Side-chain replacements in a minibinder against a DUF6924 protein

The target is the DUF6924 domain-containing protein from Streptomyces sp. PSKA30.

Target sequence: MKTLTNISDRDELDPLIVRTHYGDDRAWDALKQLLLPPAQDADTDVPCFVDDPQWDGASVDDVLAAVAADEELRKHLRVVFLADRLTMETVDHPLLVVTTTTRDECEDDEEWEFVVEYGREFRAVPQATGDIHVNLQLANMDYPDFSSVADRDPDGIYRNVVDPGQY

Starting minibinder: GRKSFVVKMTRPDDDGNLRNVLNMSIEEDEDGKEVIKVRAYLVPPSDDDDDEPTREMEVDGEDDDDFDLFEIIRDEVKEFRKEVREEFR

A model of the two together, with the target as the first chain:
Amino acid sequence: MKTLTNISDRDELDPLIVRTHYGDDRAWDALKQLLLPPAQDADTDVPCFVDDPQWDGASVDDVLAAVAADEELRKHLRVVFLADRLTMETVDHPLLVVTTTTRDECEDDEEWEFVVEYGREFRAVPQATGDIHVNLQLANMDYPDFSSVADRDPDGIYRNVVDPGQY
Amino acid sequence: GRKSFVVKMTRPDDDGNLRNVLNMSIEEDEDGKEVIKVRAYLVPPSDDDDDEPTREMEVDGEDDDDFDLFEIIRDEVKEFRKEVREEFR
């Protein structure tokens, strides 16, 4: 049905961001500016953006179904980011973060309940996108390590940003 | 370009605050071959001695099959985390 287009250039460490709200191109461009490296480092890490109007108004389940239908994404992608109406309409542009882990991938109910203890979805500031994605892709952290932080935030937003050069 | 990632442990209730720090970089070996180095560190809360990784691995950066590369890295990271958890349980 809906398919994720223009993702063939995506590296495993590139976050996947699916635009699901198409009524505000200025907000979308502002979000992308927050996520782009400085102009002098144009070859550094850039998220993979799905900017295709077929996704306008798509639900989380619509996006997850498309991820599951793509063999490479199903095998490797651990988290997906949605730029939805709230993302566009809020000044902080909080992305919706969604685990791609399914119950069938878990050995038992306890593992599944651990993954989704704080929900399947949470909000994160765009600047945290790379940290969330890379740590989950490399299995260095677990999904609730991020979703629990968002759950404790007064506005439900994960706001922790780590300076890569600090270490 | 060089890719570097900083990773930290998100289990904040340990007063020792040991963190897994992963640094991934694309480098060249002495033969000019492109390699990916992954360095894992334990970062004590008040210790400035973070020059030496607790664990390091090196992977051929010219690999066309990224699946095998990341599965190797994931397995090593999982084993490292298991060792840390057992030490502090």
């Amino acid at each position: 049905m809906k398919t994720l287009t223009n993702i063939s250039d995506r590296d495993e460490l590139d976050p996947l961001i699916v635009r699901t709200h198409y009524g505000d191109d200025r907000a979308w461009d502002a979000l992308k500016q927050l996520l782009l490296p400085p102009a002098q480092d144009a070859d550094t890490d850039v998220p993979c953006f799905v900017d295709d109007p077929q996704w306008d108004g798509a639900s989380v389940d619509d996006v997850l179904a498309a991820v599951a239908a793509d063999e490479e994404l199903r095998k490797h992608l651990r988290v997906v980011f949605l730029a939805d109406r709230l993302t566009m309409e809020t000044v902080d542009h909080p992305l919706l973060v969604v685990t791609t882990t399914t119950r069938d991938e878990c050995e038992d109910d306890e593992e599944w309940e651990f993954v989704v203890e704080y929900g399947r979805e949470f909000r994160a500031v765009p600047q945290a996108t790379g940290d969330i994605h890379v740590n989950l892709q490399l299995a260095n952290m677990d999904y609730p390590d991020f979703s629990s932080v968002a759950d404790r935030d007064p506005d439900g937003i994960y706001r922790n940003v780590v300076d890569p050069g600090q270490y | 370009g060089r890719k570097s990632f900083v990773v930290k442990m998100t289990r904040p209730d340990d007063d020792g605050n040991l963190r897994n720090v992963l640094n991934m970089s694309i480098e060249e070996d002495e033969d000019g071959k492109e390699v990916i180095k992954v360095r894992a560190y334990l970062v004590p809360p008040s210790d400035d001695d973070d020059d030496e990784p607790t664990r390091e691995m090196e992977v051929d950066g010219e690999d066309d099959d990224d699946f095998d590369l990341f599965e190797i890295i994931r397995d090593e990271v999982k084993e490292f985390r298991k060792e840390v958890r057992e030490e502090f349980r």

All structures and outcomes here come from computed predictions of the interface, and none is measured.

The first design makes the binder replacements K3Y, F67E and R74G, which together are predicted to be harmful. They fall in the first strand, a loop and the helix. Neither version docks reliably, so contacts cannot explain the result. The starting sequence remains the template, the best design so far, on which each new one is built and against which it is judged.

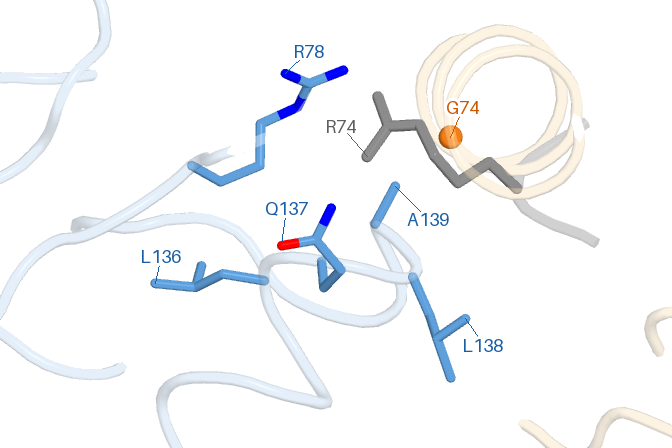
R74G near target R78 and L136 to A139, with the old side chain gray, the new one orange and target residues blue. Throughout, dashed lines are the polar contacts of just the one model drawn; some don't hold up in repeat predictions, and the text doesn't count them.

V6T and V43R, in the first and third strands, are computed to be unfavorable. Both trade a hydrophobic valine for something more polar, but the binder's placement stays uncertain and offers no explanation. The template is unchanged.

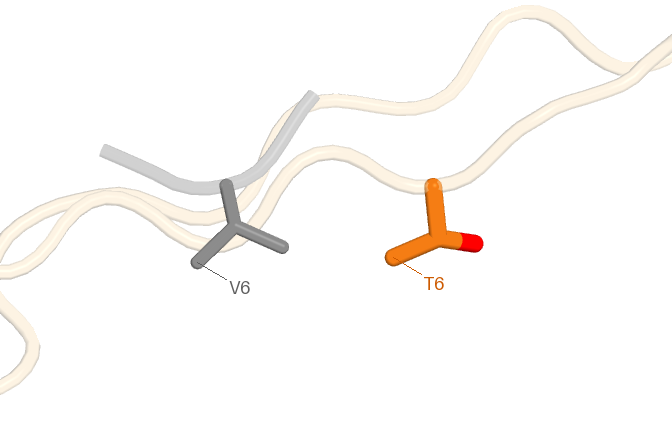
V6T, with the old binder laid onto the new pose and no target residue close enough to draw.

Combining K8L, D66L, E71I and R74L is predicted to be harmful. Charged side chains become hydrophobic in the first strand, a loop and the helix, yet no dependable docking emerges. None is kept.

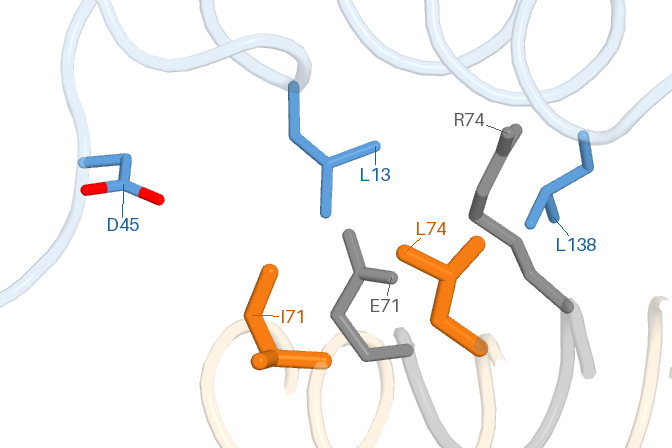
R74L and E71I with target L13, D45 and L138, the old binder laid onto the new pose.

The helix replacements E71H, R74F and R85H are computed to be unfavorable. With rings in place of these charged side chains, the model still cannot place the binder with any certainty, and the template stands.

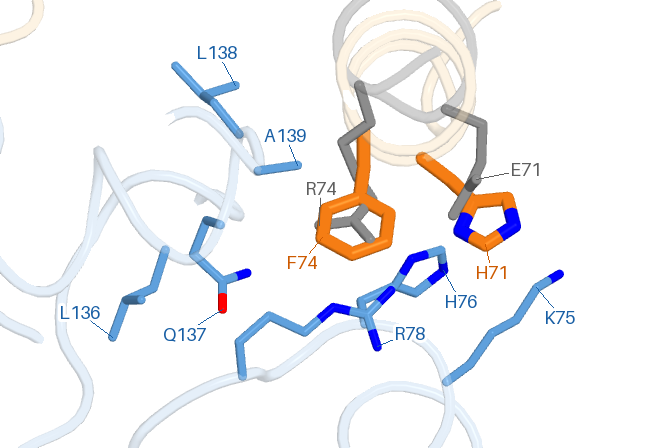
R74F and E71H with target K75, H76, R78 and L136 to A139.

T10V, R11G and D66G are predicted to be helpful, and this design becomes the template. The binder now has a readable position, with V10 in its first strand grazing target N140 and M141. Neither glycine makes a lasting contact. Valine suits a strand and a nonpolar neighbor such as methionine, but the gain cannot be assigned to it alone.

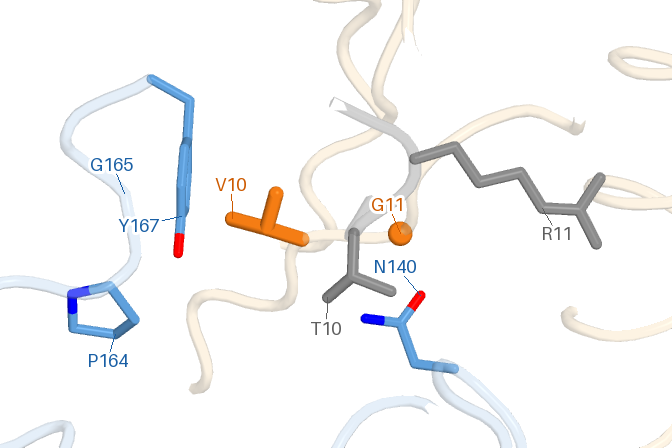
T10V and R11G with target N140, P164, G165 and Y167, the old binder laid onto the new pose.

The set M9D, D14G, N20R and V21S is computed to be favorable and is carried forward. In the binder's second strand, N20 has no stable partner, whereas the longer R20 hydrogen-bonds to the backbone of target N140. That bond may outweigh the losses: binder D9 only brushes N140, where methionine rested against it, and binder E71 lets go of target H76. Binder positions 14 and 21 stay out of contact.

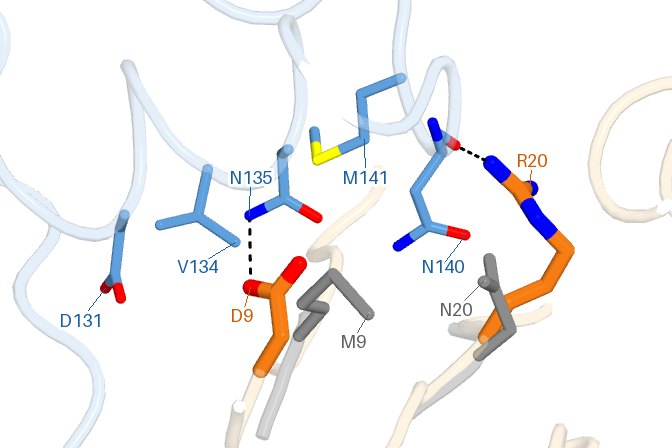
M9D and N20R with target D131, V134, N135, N140 and M141, the old binder laid onto the new pose.

P12G, R20I and R74A together are predicted to be harmful, so the template stays. Isoleucine has no side-chain donor, and binder position 20 loses its hydrogen bond to target N140. In the helix, R74 forms a salt bridge with target E12, bonds to the Q137 backbone and lies along Q137 to A139, though close to the like-charged target R78. Alanine keeps only the L138 contact, and binder position 12 is unengaged either way. Either loss of polar bonding could be responsible.

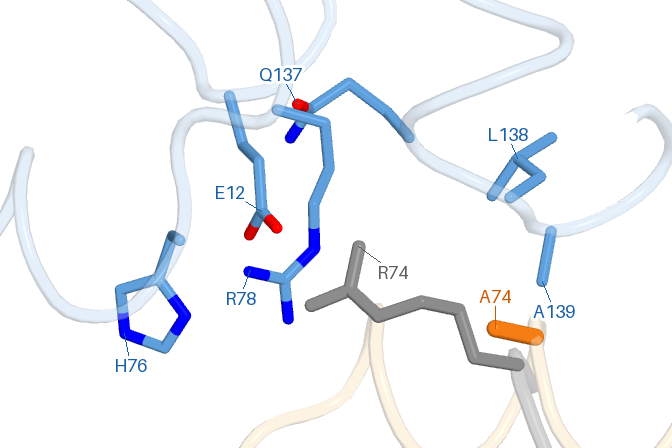
R74A with target E12, H76, R78, Q137, L138 and A139.

With F5K, D9A, P12V and L22V, the design is computed to be favorable and becomes the template. The binder shifts, and its A9 nestles against target V134 and N135 while making a backbone hydrogen bond to N140. Binder V10 and R20 gain backbone bonds to target N135 and N140, respectively. A small, uncharged residue at position 9 plausibly lets the main chains approach closely.

Binder V12 also reaches target V162, V22 moves from target L138 to N140, and K5 exchanges phenylalanine's contact with target L13 for a salt bridge to D45. Any of these may share the credit.

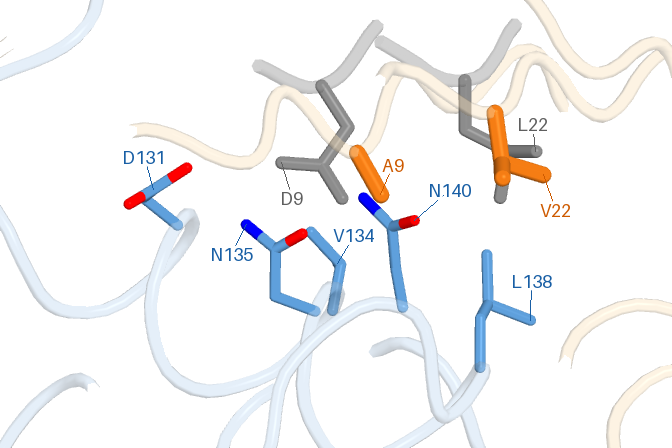
D9A and L22V with target D131, V134, N135, L138 and N140.

G11V, P45V and V77I are predicted to be harmful and are dropped. The larger binder V11 and I77 settle against target M141 and L138, where their predecessors made only glancing contacts, and V45 loses proline's light touch on target Y167. Meanwhile, binder A9 leaves target V134 and R20 loses its main-chain bond to N140. The added bulk may disturb the close fit of the strands.

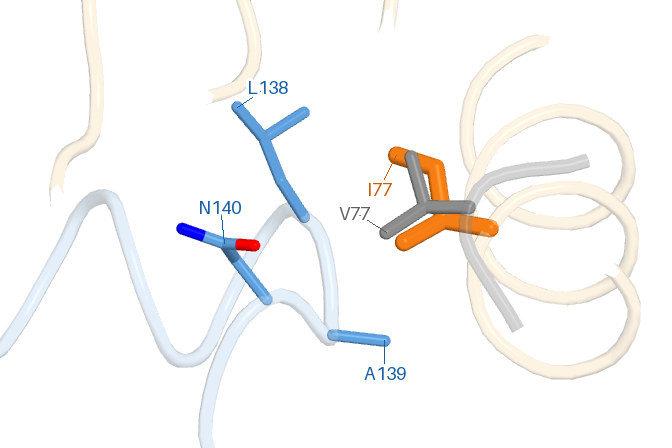
V77I with target L138, A139 and N140.

The pair N23D and F70Y is computed to be favorable, giving a new template. Binder Y70, in the helix, covers target E12, L13 and L138 just as phenylalanine does, and position 23 stays off the target. The gains appear elsewhere: binder R19 lies against target Y167 and hydrogen-bonds to it, and R20 adds a bond to N140. The replaced residues' own contacts do not explain the improvement.

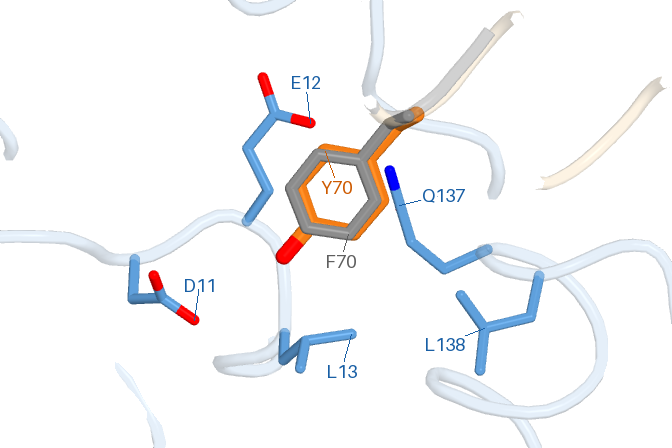
F70Y with target D11, E12, L13, Q137 and L138.

Introducing Y41D and K78P is predicted to be harmful, and neither is retained. Binder D41 loses tyrosine's faint contact with target Y167, and R19 also leaves that ring. Binder P78 still meets target A139, but proline lacks the backbone NH that a helix needs, so it may strain this part of the fold.

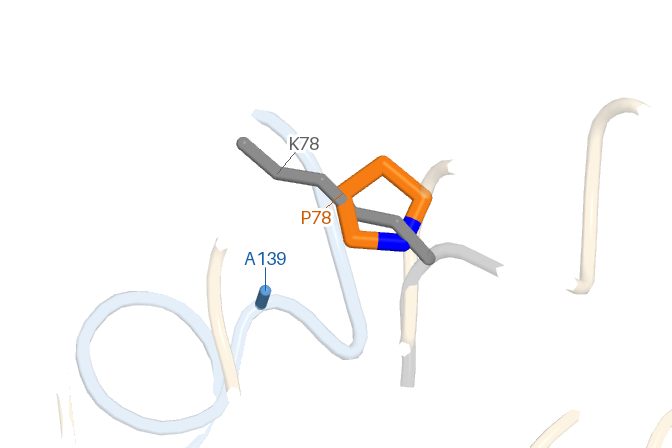
K78P beside target A139.

K8A, V12Y and D68R are computed to be strongly unfavorable, leaving the template in place. Binder K8 lies against target P164 and Y167 and hydrogen-bonds to the Y167 backbone, while the short alanine merely skims V134. Binder Y12 reaches target V162, but R68 loses aspartate's hydrogen bond to target H76. The pose shifts, and binder K5 loses its salt bridges to target D11, D14 and D45. Both the missing lysine and the bulky tyrosine are plausible causes.

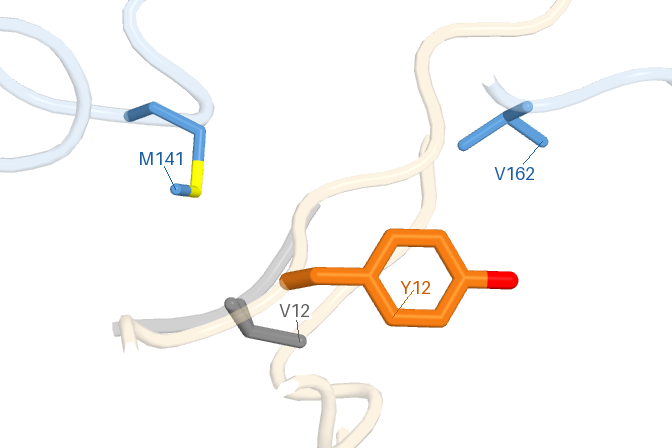
V12Y with target M141 and V162.

V12L, D13Q and R81K are predicted to be very harmful and are discarded. In the binder helix, K81 reproduces arginine's contacts: a hydrogen bond to the target A139 backbone, packing against N140 and a salt bridge with D142. Binder L12 reaches target V162 and Q13 grazes N160, while R19 trades Y167 for a salt bridge with D145. These contacts do not account for so large a decline, although a side chain larger than valine at position 12 again accompanies a poor result.

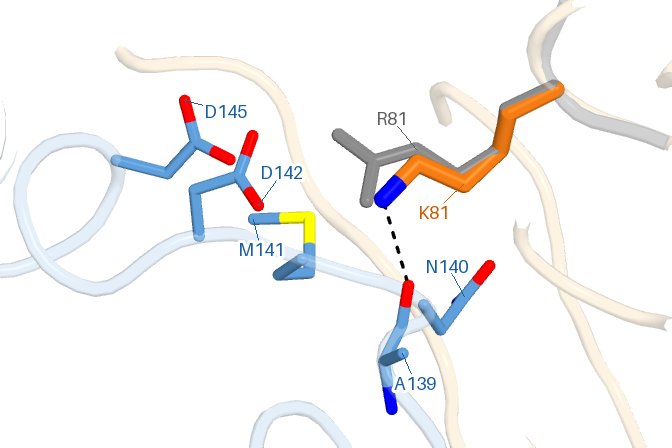
R81K with target A139, N140, M141, D142 and D145.

The design carrying S4D and A9R is computed to be strongly unfavorable and is set aside. Binder position 4 has no partner before or after. R9 still touches target V134 and N135, but the pose moves, and the backbone bonds from binder position 9 to N140 and from V10 to N135 disappear. Arginine probably needs more room than this closely paired strand allows.

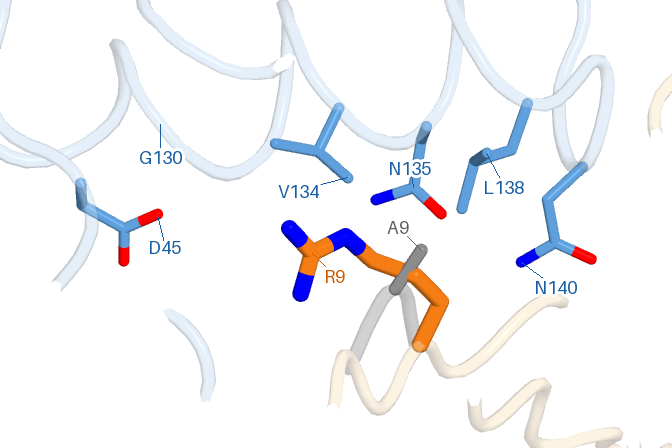
A9R with target D45, G130, V134, N135, L138 and N140.

R19P, R20K and R74K are predicted to be very harmful. The model no longer finds a trustworthy placement, so the template stays. In that template, binder R19 engages target Y167, R20 is hydrogen-bonded to N140, and R74 lies along Q137 to A139. Lysine keeps arginine's charge but offers fewer hydrogen-bond donors, and proline can break a strand, so the damage has several possible sources.

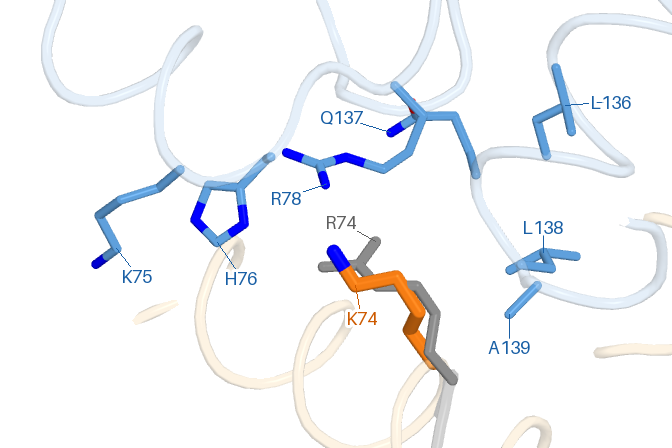
R74K with target K75, H76, R78 and L136 to A139.

P44I with R74A is computed to be favorable, and both enter the template. Binder loop position 44 stays clear of the target. A74 gives up arginine's bond to the target Q137 backbone and touches Q137 to A139 only lightly, but it also removes a positive charge near target R78, which may ease repulsion. Binder V10 gains target P164, and V12 and G16 gain Y167 as R19 releases it. R74A also appeared with P12G and R20I, which suggests that those companions, or the different template, account for the earlier decline.

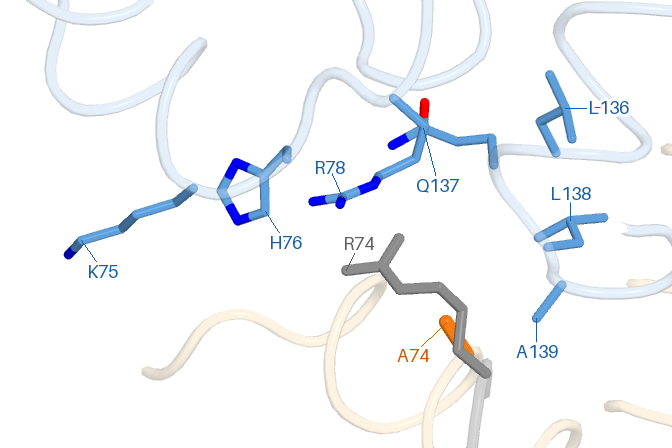
R74A with target K75, H76, R78 and L136 to A139.

Together, K8N, D13S and D68S are predicted to be very harmful, and the template is unchanged. Binder N8 loses lysine's contact with target P164 and its bond to the Y167 backbone, while binder G16 and L18 also part from Y167. Binder S13 has no partner, and S68 gains a hydrogen bond to target E12. As with K8A, a shorter side chain at position 8 seems unable to hold the target's C-terminal end.

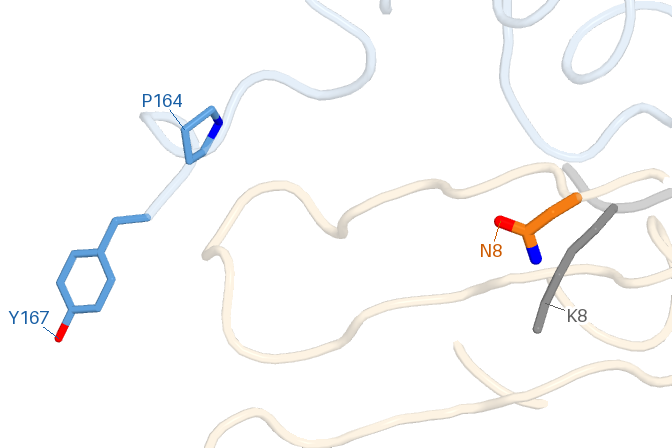
K8N with target P164 and Y167.

P45V, D68S and R85A are computed to be favorable and are kept. Binder D68 only skirts target H76, whereas S68 hydrogen-bonds to target E12, an acidic partner better suited to a neutral hydroxyl than to another carboxylate. Binder V45 and A85, like their predecessors, do not engage the target. Elsewhere, binder G14 forms a backbone bond and D15 a salt bridge with target R152, although V12 and G16 leave Y167. The same serine bond forms in the preceding design, which points toward K8N or D13S as the problem there.

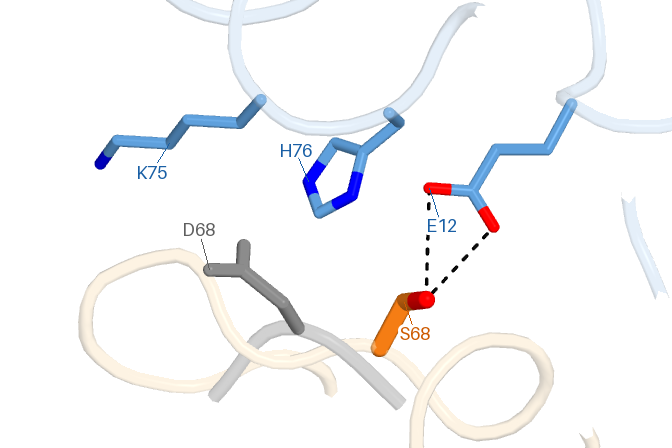
D68S with target E12, K75 and H76.

This design is the best overall, with a confidently modelled interface that is predicted to be far better than the start.

Final minibinder: GRKSKVVKAVGVDGDGNLRRSVDMSIEEDEDGKEVIKVRAYLVIVSDDDDDEPTREMEVDGEDDDGFSLYEIIADEVKEFRKEVAEEFR

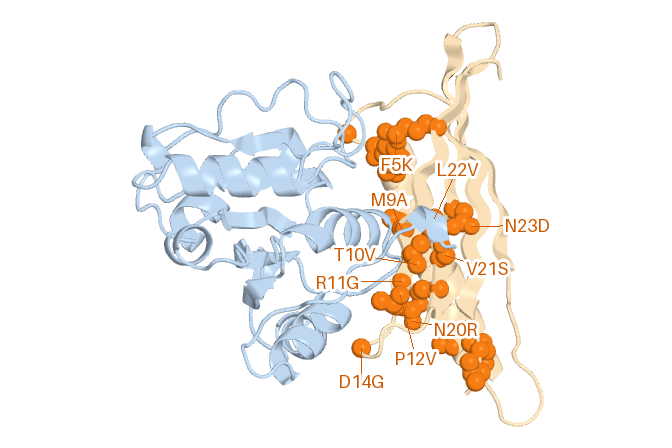
The whole final complex, with the target pale blue, the binder pale orange and side chains that differ from the start as orange spheres.

The predictions favor a binder whose first strand makes backbone bonds to target N135 and N140. That goes with a small alanine at binder position 9, valines at 10 and 12 against the target's V162 region, and a long lysine at 8 reaching the Y167 backbone. Arginines at binder positions 20 and 81 supply hydrogen bonds to the target N140 and A139 backbones, and R81 also pairs with target D142.

Around target L13 and L138, the models favor nonpolar surface from binder V7, V22, M24, Y70 and A74. At the edges, binder S68 offers a hydroxyl to target E12, and D15 a negative charge to target R152.

The predictions argue against shortening binder K8, putting arginine at 9, enlarging V12, replacing R20, or placing proline at 19 or 78. Because every design combines replacements, these preferences are inferences, and the contribution of any single side chain remains uncertain.